The starting design is a nanobody modelled against a largely helical face of YafQ, an mRNA interferase from Carnobacterium.

Target: MLKLRKTSLFKKQYKKMISSGRYKEENFVEILKKLVNQEPLDEKHNDHSLVGQKRPVRELHINPDWLLIYLIDDKQLILTVVQTGTHSDLFGHKQQF

Starting binder: QVQLVESGGGLVQAEGSLRLSCLVSGDYVSIDEMGWYRQAPGKQREFVARILSDGSIYYADSVRGRFTISKDNSKKTLYLQMGSLQPEDTAVYYCRLELFLDYWGQGTQVTVSS

Structure prediction before any mutation:
């Protein structure tokens, strides 16, 4: 079971997503439980590595336009939720995660 | 959905004691911070005590030595043991959790009479 860490940027972005009223916290919690327990995700979440990043970050879709950027350190058994948002929020301007 | 239910408030004489409880319910993965805040009539809500995820405990200066925060993870309950109560401790006491968002209870009234 991975130890969960959250960036301050993630917390700010998550609050923005939930406050919009369009996104349900339960959908994120369900995915997070699977990640923490290293359980497989349904293919609909399109979990994949991002190329060209300084860290081995991954991206998945909580919902069609709600993305999670995260990182797993397999040696320390740490899951870090790095950023979240819509595709436009995260990729509208090129950013390093 | 995470919910917080406070209990244990009431009317008590000065120098008395009360224990507040906060039951945490709902589906969550981890909690960064648990704490107590209070709001007296006509004042802004103020910090009382908190426990961080690493077990570190912090108190407001006005309550240090009189109040004790603790938790029972198996019962999903946060406690505030209040001793040597004074009339200036009169307030609505709120439980707070920090997960991915800040969550607050509806509060429990503590009234300390002289």
């Amino acid at each position: 079971m991975l130890k969960l860490r959250k960036t301050s940027l993630f917390k700010k972005q998550y609050k923005k997503m939930i406050s919009s009223g369009r996104y349900k916290e339960e959908n994120f919690v369900e995915i997070l439980k699977k990640l923490v327990n290293q359980e497989p995700l349904d293919e609909k979440h399109n979990d994949h590595s991002l190329v060209g990043q300084k860290r081995p970050v991954r991206e998945l879709h909580i919902n069609p336009d709600w993305l999670l950027i995260y990182l797993i350190d397999d040696k320390q058994l740490i899951l870090t939720v790095v950023q979240t948002g819509t595709h436009s929020d995260l990729f509208g301007h090129k950013q390093q995660f | 959905q995470v919910q917080l239910v406070e209990s244990g408030g009431g009317l008590v004489q000065a120098e008395g004691s009360l224990r507040l409880s906060c039951l945490v319910s709902g589906d969550y993965v981890s909690i960064d911070e648990m704490g107590w805040y209070r709001q007296a009539p006509g004042k802004q809500r103020e910090f009382v005590a908190r426990i961080l995820s690493d077990g570190s405990i912090y108190y407001a200066d006005s309550v240090r030595g009189r109040f004790t925060i603790s938790k029972d993870n198996s019962k999903k309950t946060l406690y505030l043991q209040m001793g040597s109560l004074q009339p200036e401790d009169t307030a609505v006491y709120y439980c707070r959790l920090e997960l991915f968002l800040d969550y607050w209870g509806q509060g429990t009234q503590v009234t300390v009479s002289s």

Numbering is sequential along each chain. In the binder's CDR3, F100 nestles among target L4, K6, F10, Y14, F28 and L32, while L101 lies against target Y14, K15 and I18. Binder V29, in CDR1, touches target L32. Around these, binder D27 forms a salt bridge with target K33, D32 with target K6 and K11, and E98 with target K11, while binder Y103 hydrogen-bonds to target E25.

Every structure and effect on binding here comes from computation, not experiment. Each mutant carries binder replacements made in the parent, the best design so far.

Problem. Binder L99 only grazes target K6. Would L99N be preferred over the parent?

Solution. No, the parent is predicted to bind far better. The mutant has no reliable pose, and leucine's slight contact does not explain so large a loss.

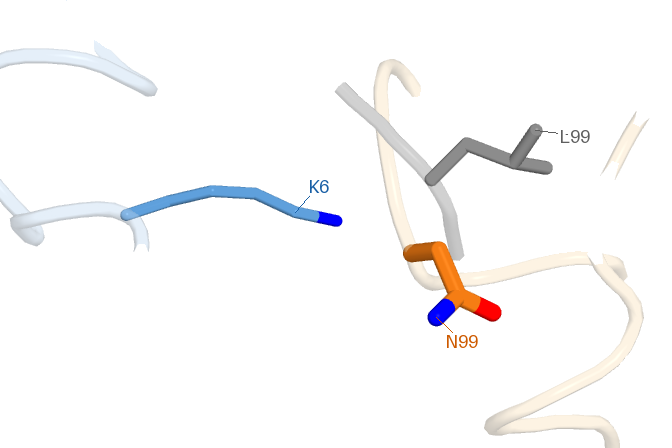
L99N laid onto the parent's pose near target K6, with the old side chain gray, the new one orange and the target blue. Here and below, any dashes link polar atoms that lie close in one sampled model; a bond that most other predictions lack is treated as absent in the text.

Problem. Binder Y28 brushes target K33, F100 fills the hydrophobic pocket, and L101 meets target Y14, K15 and I18. Would you expect Y28R/F100K/L101M to help?

Solution. No, it should greatly hinder engagement, and its placement is uncertain. Burying lysine is a plausible cause, though the three replacements are not separated.

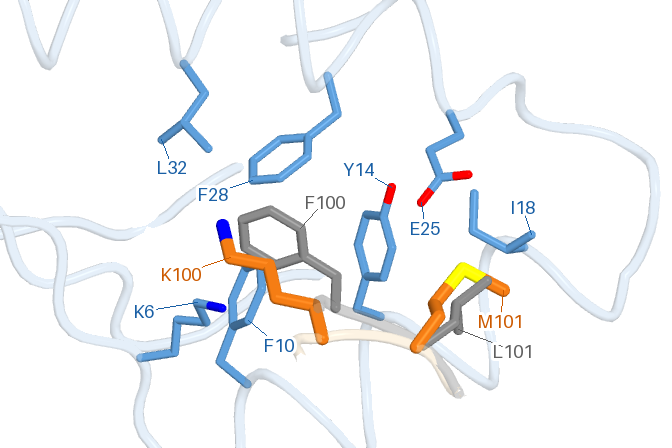
F100K and L101M laid onto the parent's pose, with target F10, Y14, I18 and F28.

Problem. Binder D27 pairs with target K33, Y28 skims that lysine, and Y103 bonds to target E25. How should D27N/Y28R/Y103R rank against the parent?

Solution. Below it in predicted binding, with no dependable pose. Removing an acid and adding two arginines may suit this lysine-rich face poorly.

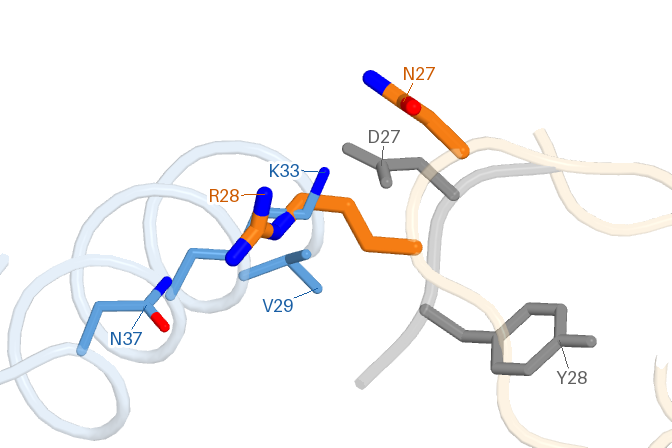
Y28R and D27N laid onto the parent's pose, near target V29, K33 and N37.

Problem. Binder D27 and Y28 meet target K33, and D32 bridges target K6 and K11. Would D27T/Y28N/D32N be preferred over the parent?

Solution. No, the parent is expected to bind better. The mutant's contacts are unresolved, but neutral side chains cannot keep those salt bridges, which probably contributes.

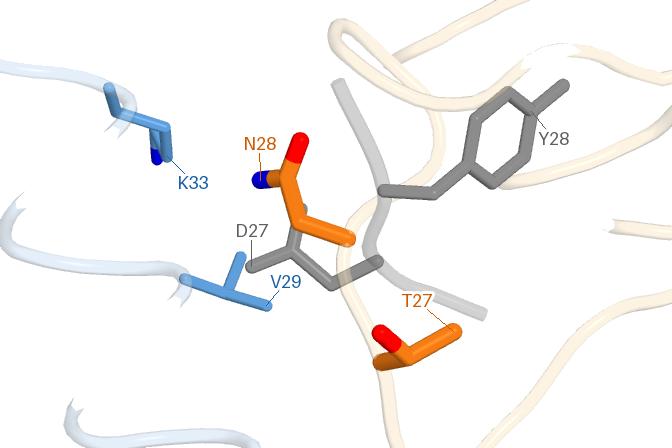
Y28N and D27T beside target V29 and K33.

Problem. Binder S30 lightly touches target L4 and K6, L101 covers target Y14, K15 and I18, and Y103 bonds to target E25. Should S30K/L101T/Y103F help?

Solution. No, predicted engagement falls sharply, and no clear pose emerges. The added positive charge, the smaller side chain at 101 and the missing tyrosine hydroxyl could each matter.

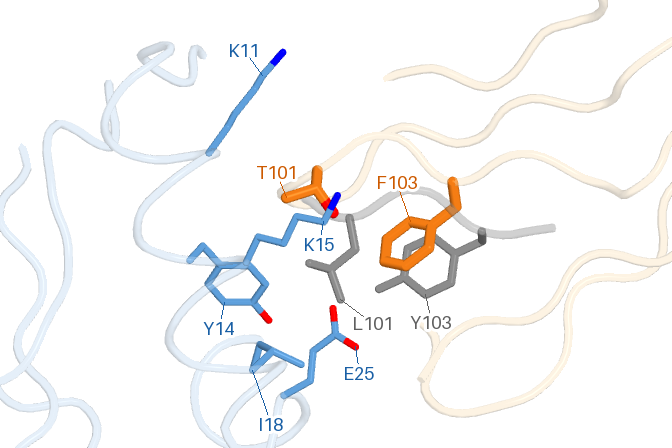
L101T and Y103F with target Y14, K15, I18 and E25.

Problem. Binder F100 sits in the pocket lined by target F10, Y14, F28 and L32. Where should F100V rank?

Solution. Below the parent in computed binding. The mutant cannot be placed reliably, but valine is probably too short to fill the pocket.

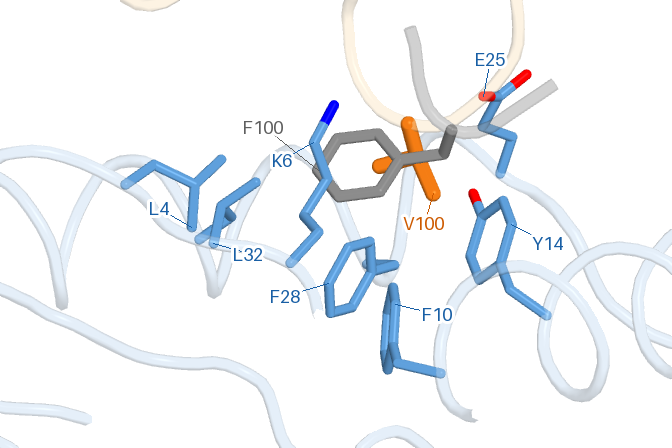
F100V among target F10, Y14, F28 and L32.

Problem. Binder D102 has no lasting contact with the target. Would D102E be preferred?

Solution. Yes, it is predicted to bind better and becomes the parent. E102 makes no persistent contact either, although binder V29 now also touches target K33. The effect may be indirect, as the contacts offer no clear explanation.

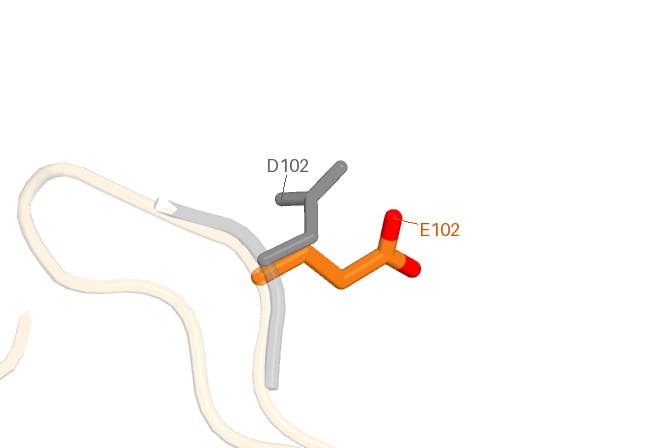
D102E, with no target residue near enough to draw.

Problem. Binder V29 rests against target L32 and K33. Would you expect V29F to help?

Solution. No, modelled engagement is about the same, so the parent stays. The ring additionally reaches target L4, V29 and V36, and binder S30 gains a backbone hydrogen bond to target K6. Wider contact need not make a better design.

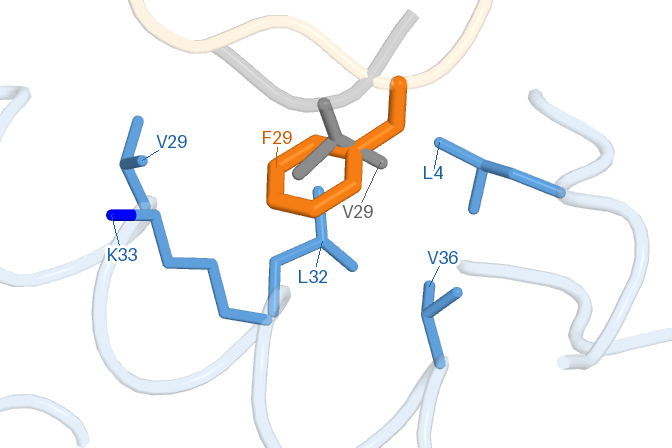
Binder V29F against target L4, V29, L32, K33 and V36.

Problem. Binder L101 spans target Y14, K15 and I18. How should L101I rank against the parent?

Solution. Below it in predicted binding. I101 keeps only target K15. Isoleucine branches nearer the backbone than leucine, so shape, beyond hydrophobicity alone, seems to matter here.

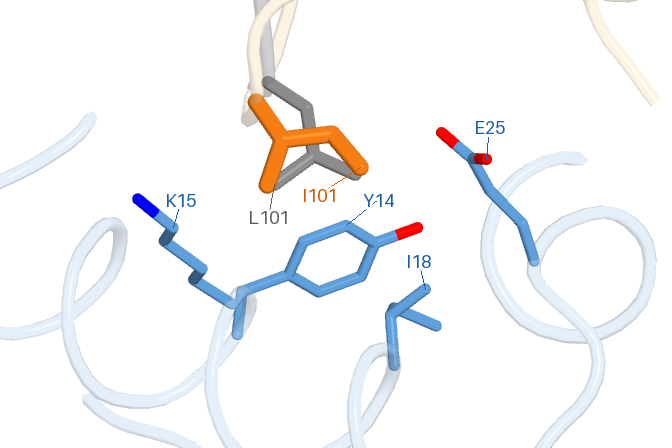
L101I beside target Y14, K15 and I18.

Problem. Binder L99 makes glancing contact with target K6 and K11. Would L99P be preferred?

Solution. No, the parent is computed to bind far better. The mutant lacks a trustworthy pose. Proline restricts the backbone and removes its amide hydrogen, which could distort the loop carrying binder F100.

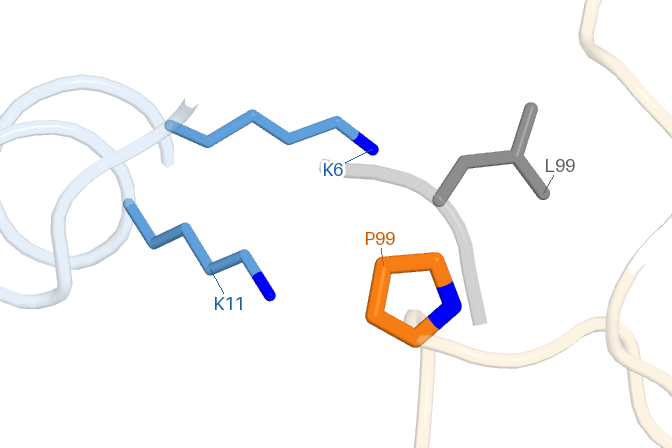
L99P laid onto the parent's pose, near target K6 and K11.

Problem. Binder L99 still only skirts target K6 and K11. Would you expect L99W to help?

Solution. Yes, it is predicted to help and is carried forward. W99 lies against target V29 and L32 and makes a backbone hydrogen bond to target K11. Binder S30, F100 and Y103 gain packing against target L4, V81 and E25 respectively, while binder V29 loses target K33 and binder L101 loses target I18. The large indole probably exploits nonpolar surface that leucine misses.

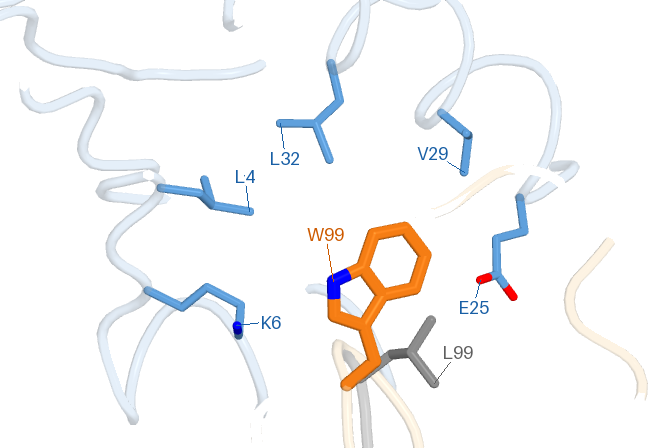
L99W with target K6, E25, V29 and L32.

Problem. Binder V29 now touches target V36, E98 pairs with target K11, and F100 fills the pocket out to target V81. How should V29F/E98D/F100L rank?

Solution. Above the parent in predicted binding, so all three replacements are kept. F29 contacts target L4, L32, K33 and V36, D98 preserves the salt bridge, and L100 retains target F10, Y14, F28 and L32. Binder W99 loses target L32. The larger residue at 29 may complement the smaller one at 100, but no single replacement can be credited.

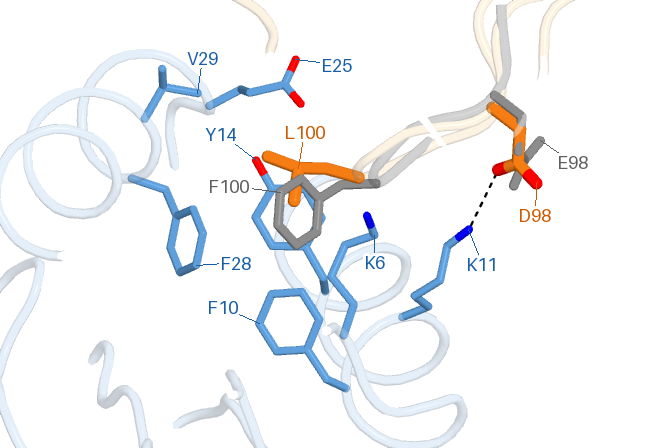
F100L and E98D with target F10, K11, Y14 and F28.

Problem. Binder L100 touches target F10, Y14, F28 and L32. Would the reversion L100F be preferred?

Solution. No, neither is predicted to bind better, and leucine stays. Phenylalanine regains target L4, K6 and V81, which suggests that filling the pocket's core is enough.

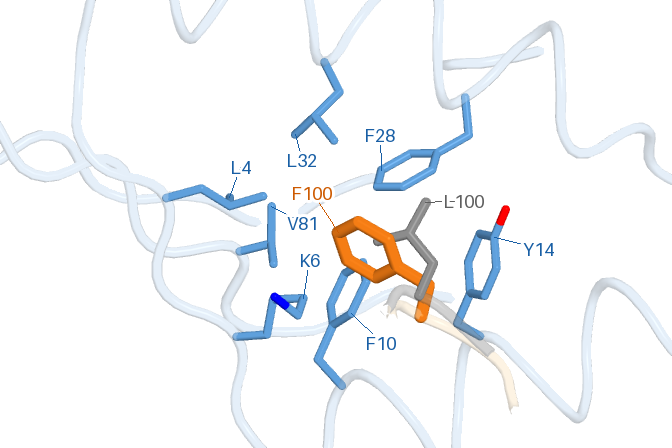
L100F among target L4, F10, Y14, F28, L32 and V81.

Problem. Binder W99 leans on target V29 and has a backbone hydrogen bond to target K11. Should W99V help?

Solution. No, it is expected to hinder engagement severely. V99 makes its backbone bond to target K6 instead and does not reach target V29. Binder F29 picks up that contact, but binder D27 and Y103 lose packing against target K33 and E25 respectively. A short, branched side chain may seat the loop less well.

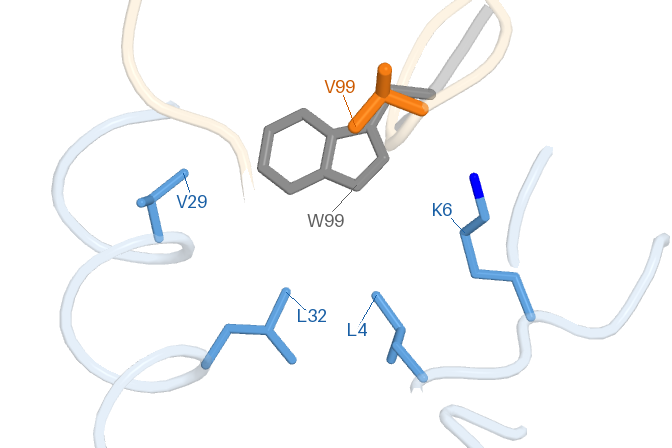
W99V near target L4, K6, V29 and L32.

Problem. Binder L100 is surrounded by target F10, Y14, F28 and L32. Where should L100K rank?

Solution. Far below the parent in modelled binding, with no convincing pose. Lysine would probably have to shed water from its charge to enter this nonpolar pocket.

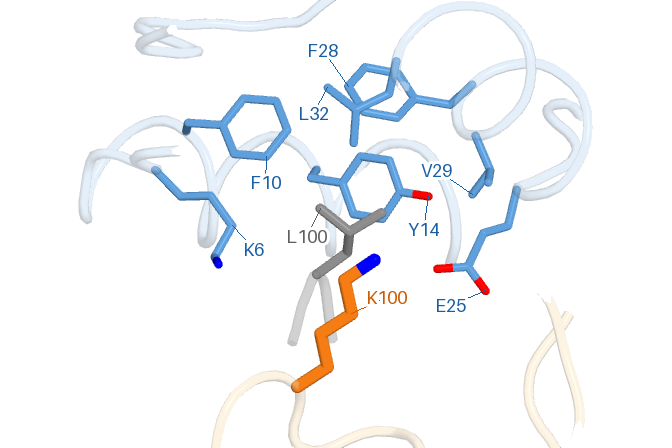
L100K laid onto the parent's pose, among target F10, Y14, F28 and L32.

Problem. With binder L100 in that same pocket, would L100G be preferred?

Solution. No, the parent is predicted to bind much better. G100 merely grazes target K6, K11 and Y14. Binder W99 gains target F28 but loses its bond to target K11, and binder F29 loses target L32. Glycine likely leaves a cavity and loosens the loop.

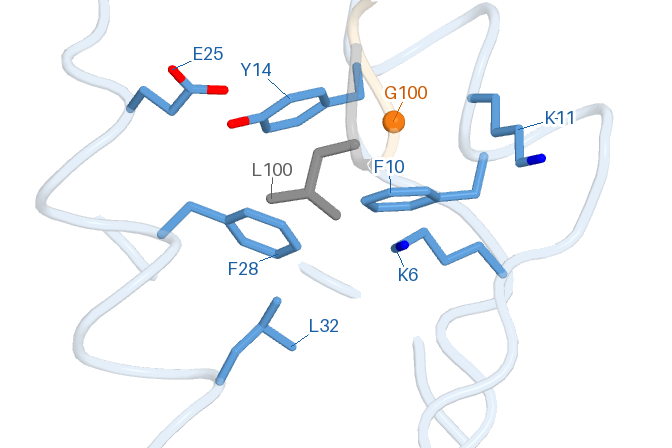
L100G with target F10, K11, Y14, F28 and L32.

Problem. Binder F29 covers target L4, L32, K33 and V36. Would you expect F29W to help?

Solution. No, predicted engagement seems unaffected, and the parent stays. W29 adds target M1 and V29, so this patch appears to tolerate extra bulk without rewarding it.

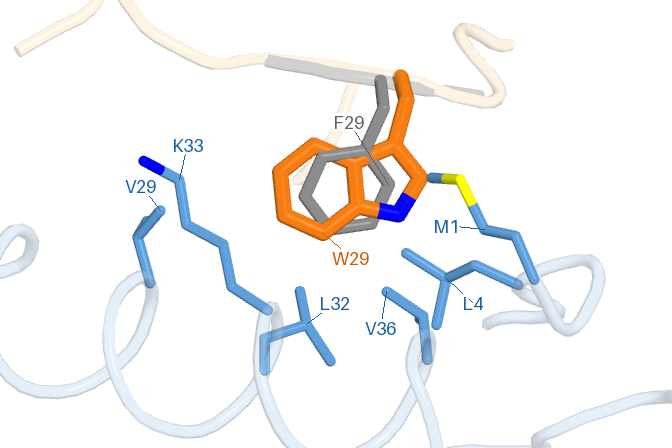
F29W against target M1, L4, V29, L32, K33 and V36.

The best design overall carries V29F/E98D/L99W/F100L/D102E. It is predicted to bind far better than the start, and its interface is modelled with confidence.

Final binder: QVQLVESGGGLVQAEGSLRLSCLVSGDYFSIDEMGWYRQAPGKQREFVARILSDGSIYYADSVRGRFTISKDNSKKTLYLQMGSLQPEDTAVYYCRLDWLLEYWGQGTQVTVSS

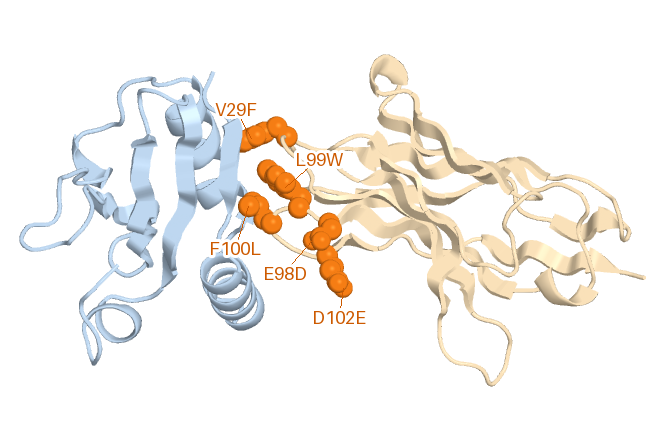
The final complex, with the target pale blue, the binder pale orange and side chains that differ from the start as orange spheres.

Against YafQ, the predictions favor a hydrophobic stretch at binder positions 99 to 101. Tryptophan does best at 99, reaching target V29. Leucine or phenylalanine at 100 fills the pocket of target F10, Y14, F28 and L32, and leucine at 101 fits along target Y14, K15 and I18. Binder position 29 accepts valine, phenylalanine or tryptophan, with no clear gain from size alone.

Around this core, the favored designs keep acids at binder 27, 32 and 98 facing target K33, K6 and K11, and binder Y103 facing target E25, although these positions change only in combined mutants. Glutamate is preferred to aspartate at binder 102, for unclear reasons. The predictions argue against asparagine, proline or valine at 99, lysine, glycine or valine at 100, and isoleucine at 101, and more tentatively against removing acids or adding positive charge near the target's lysines.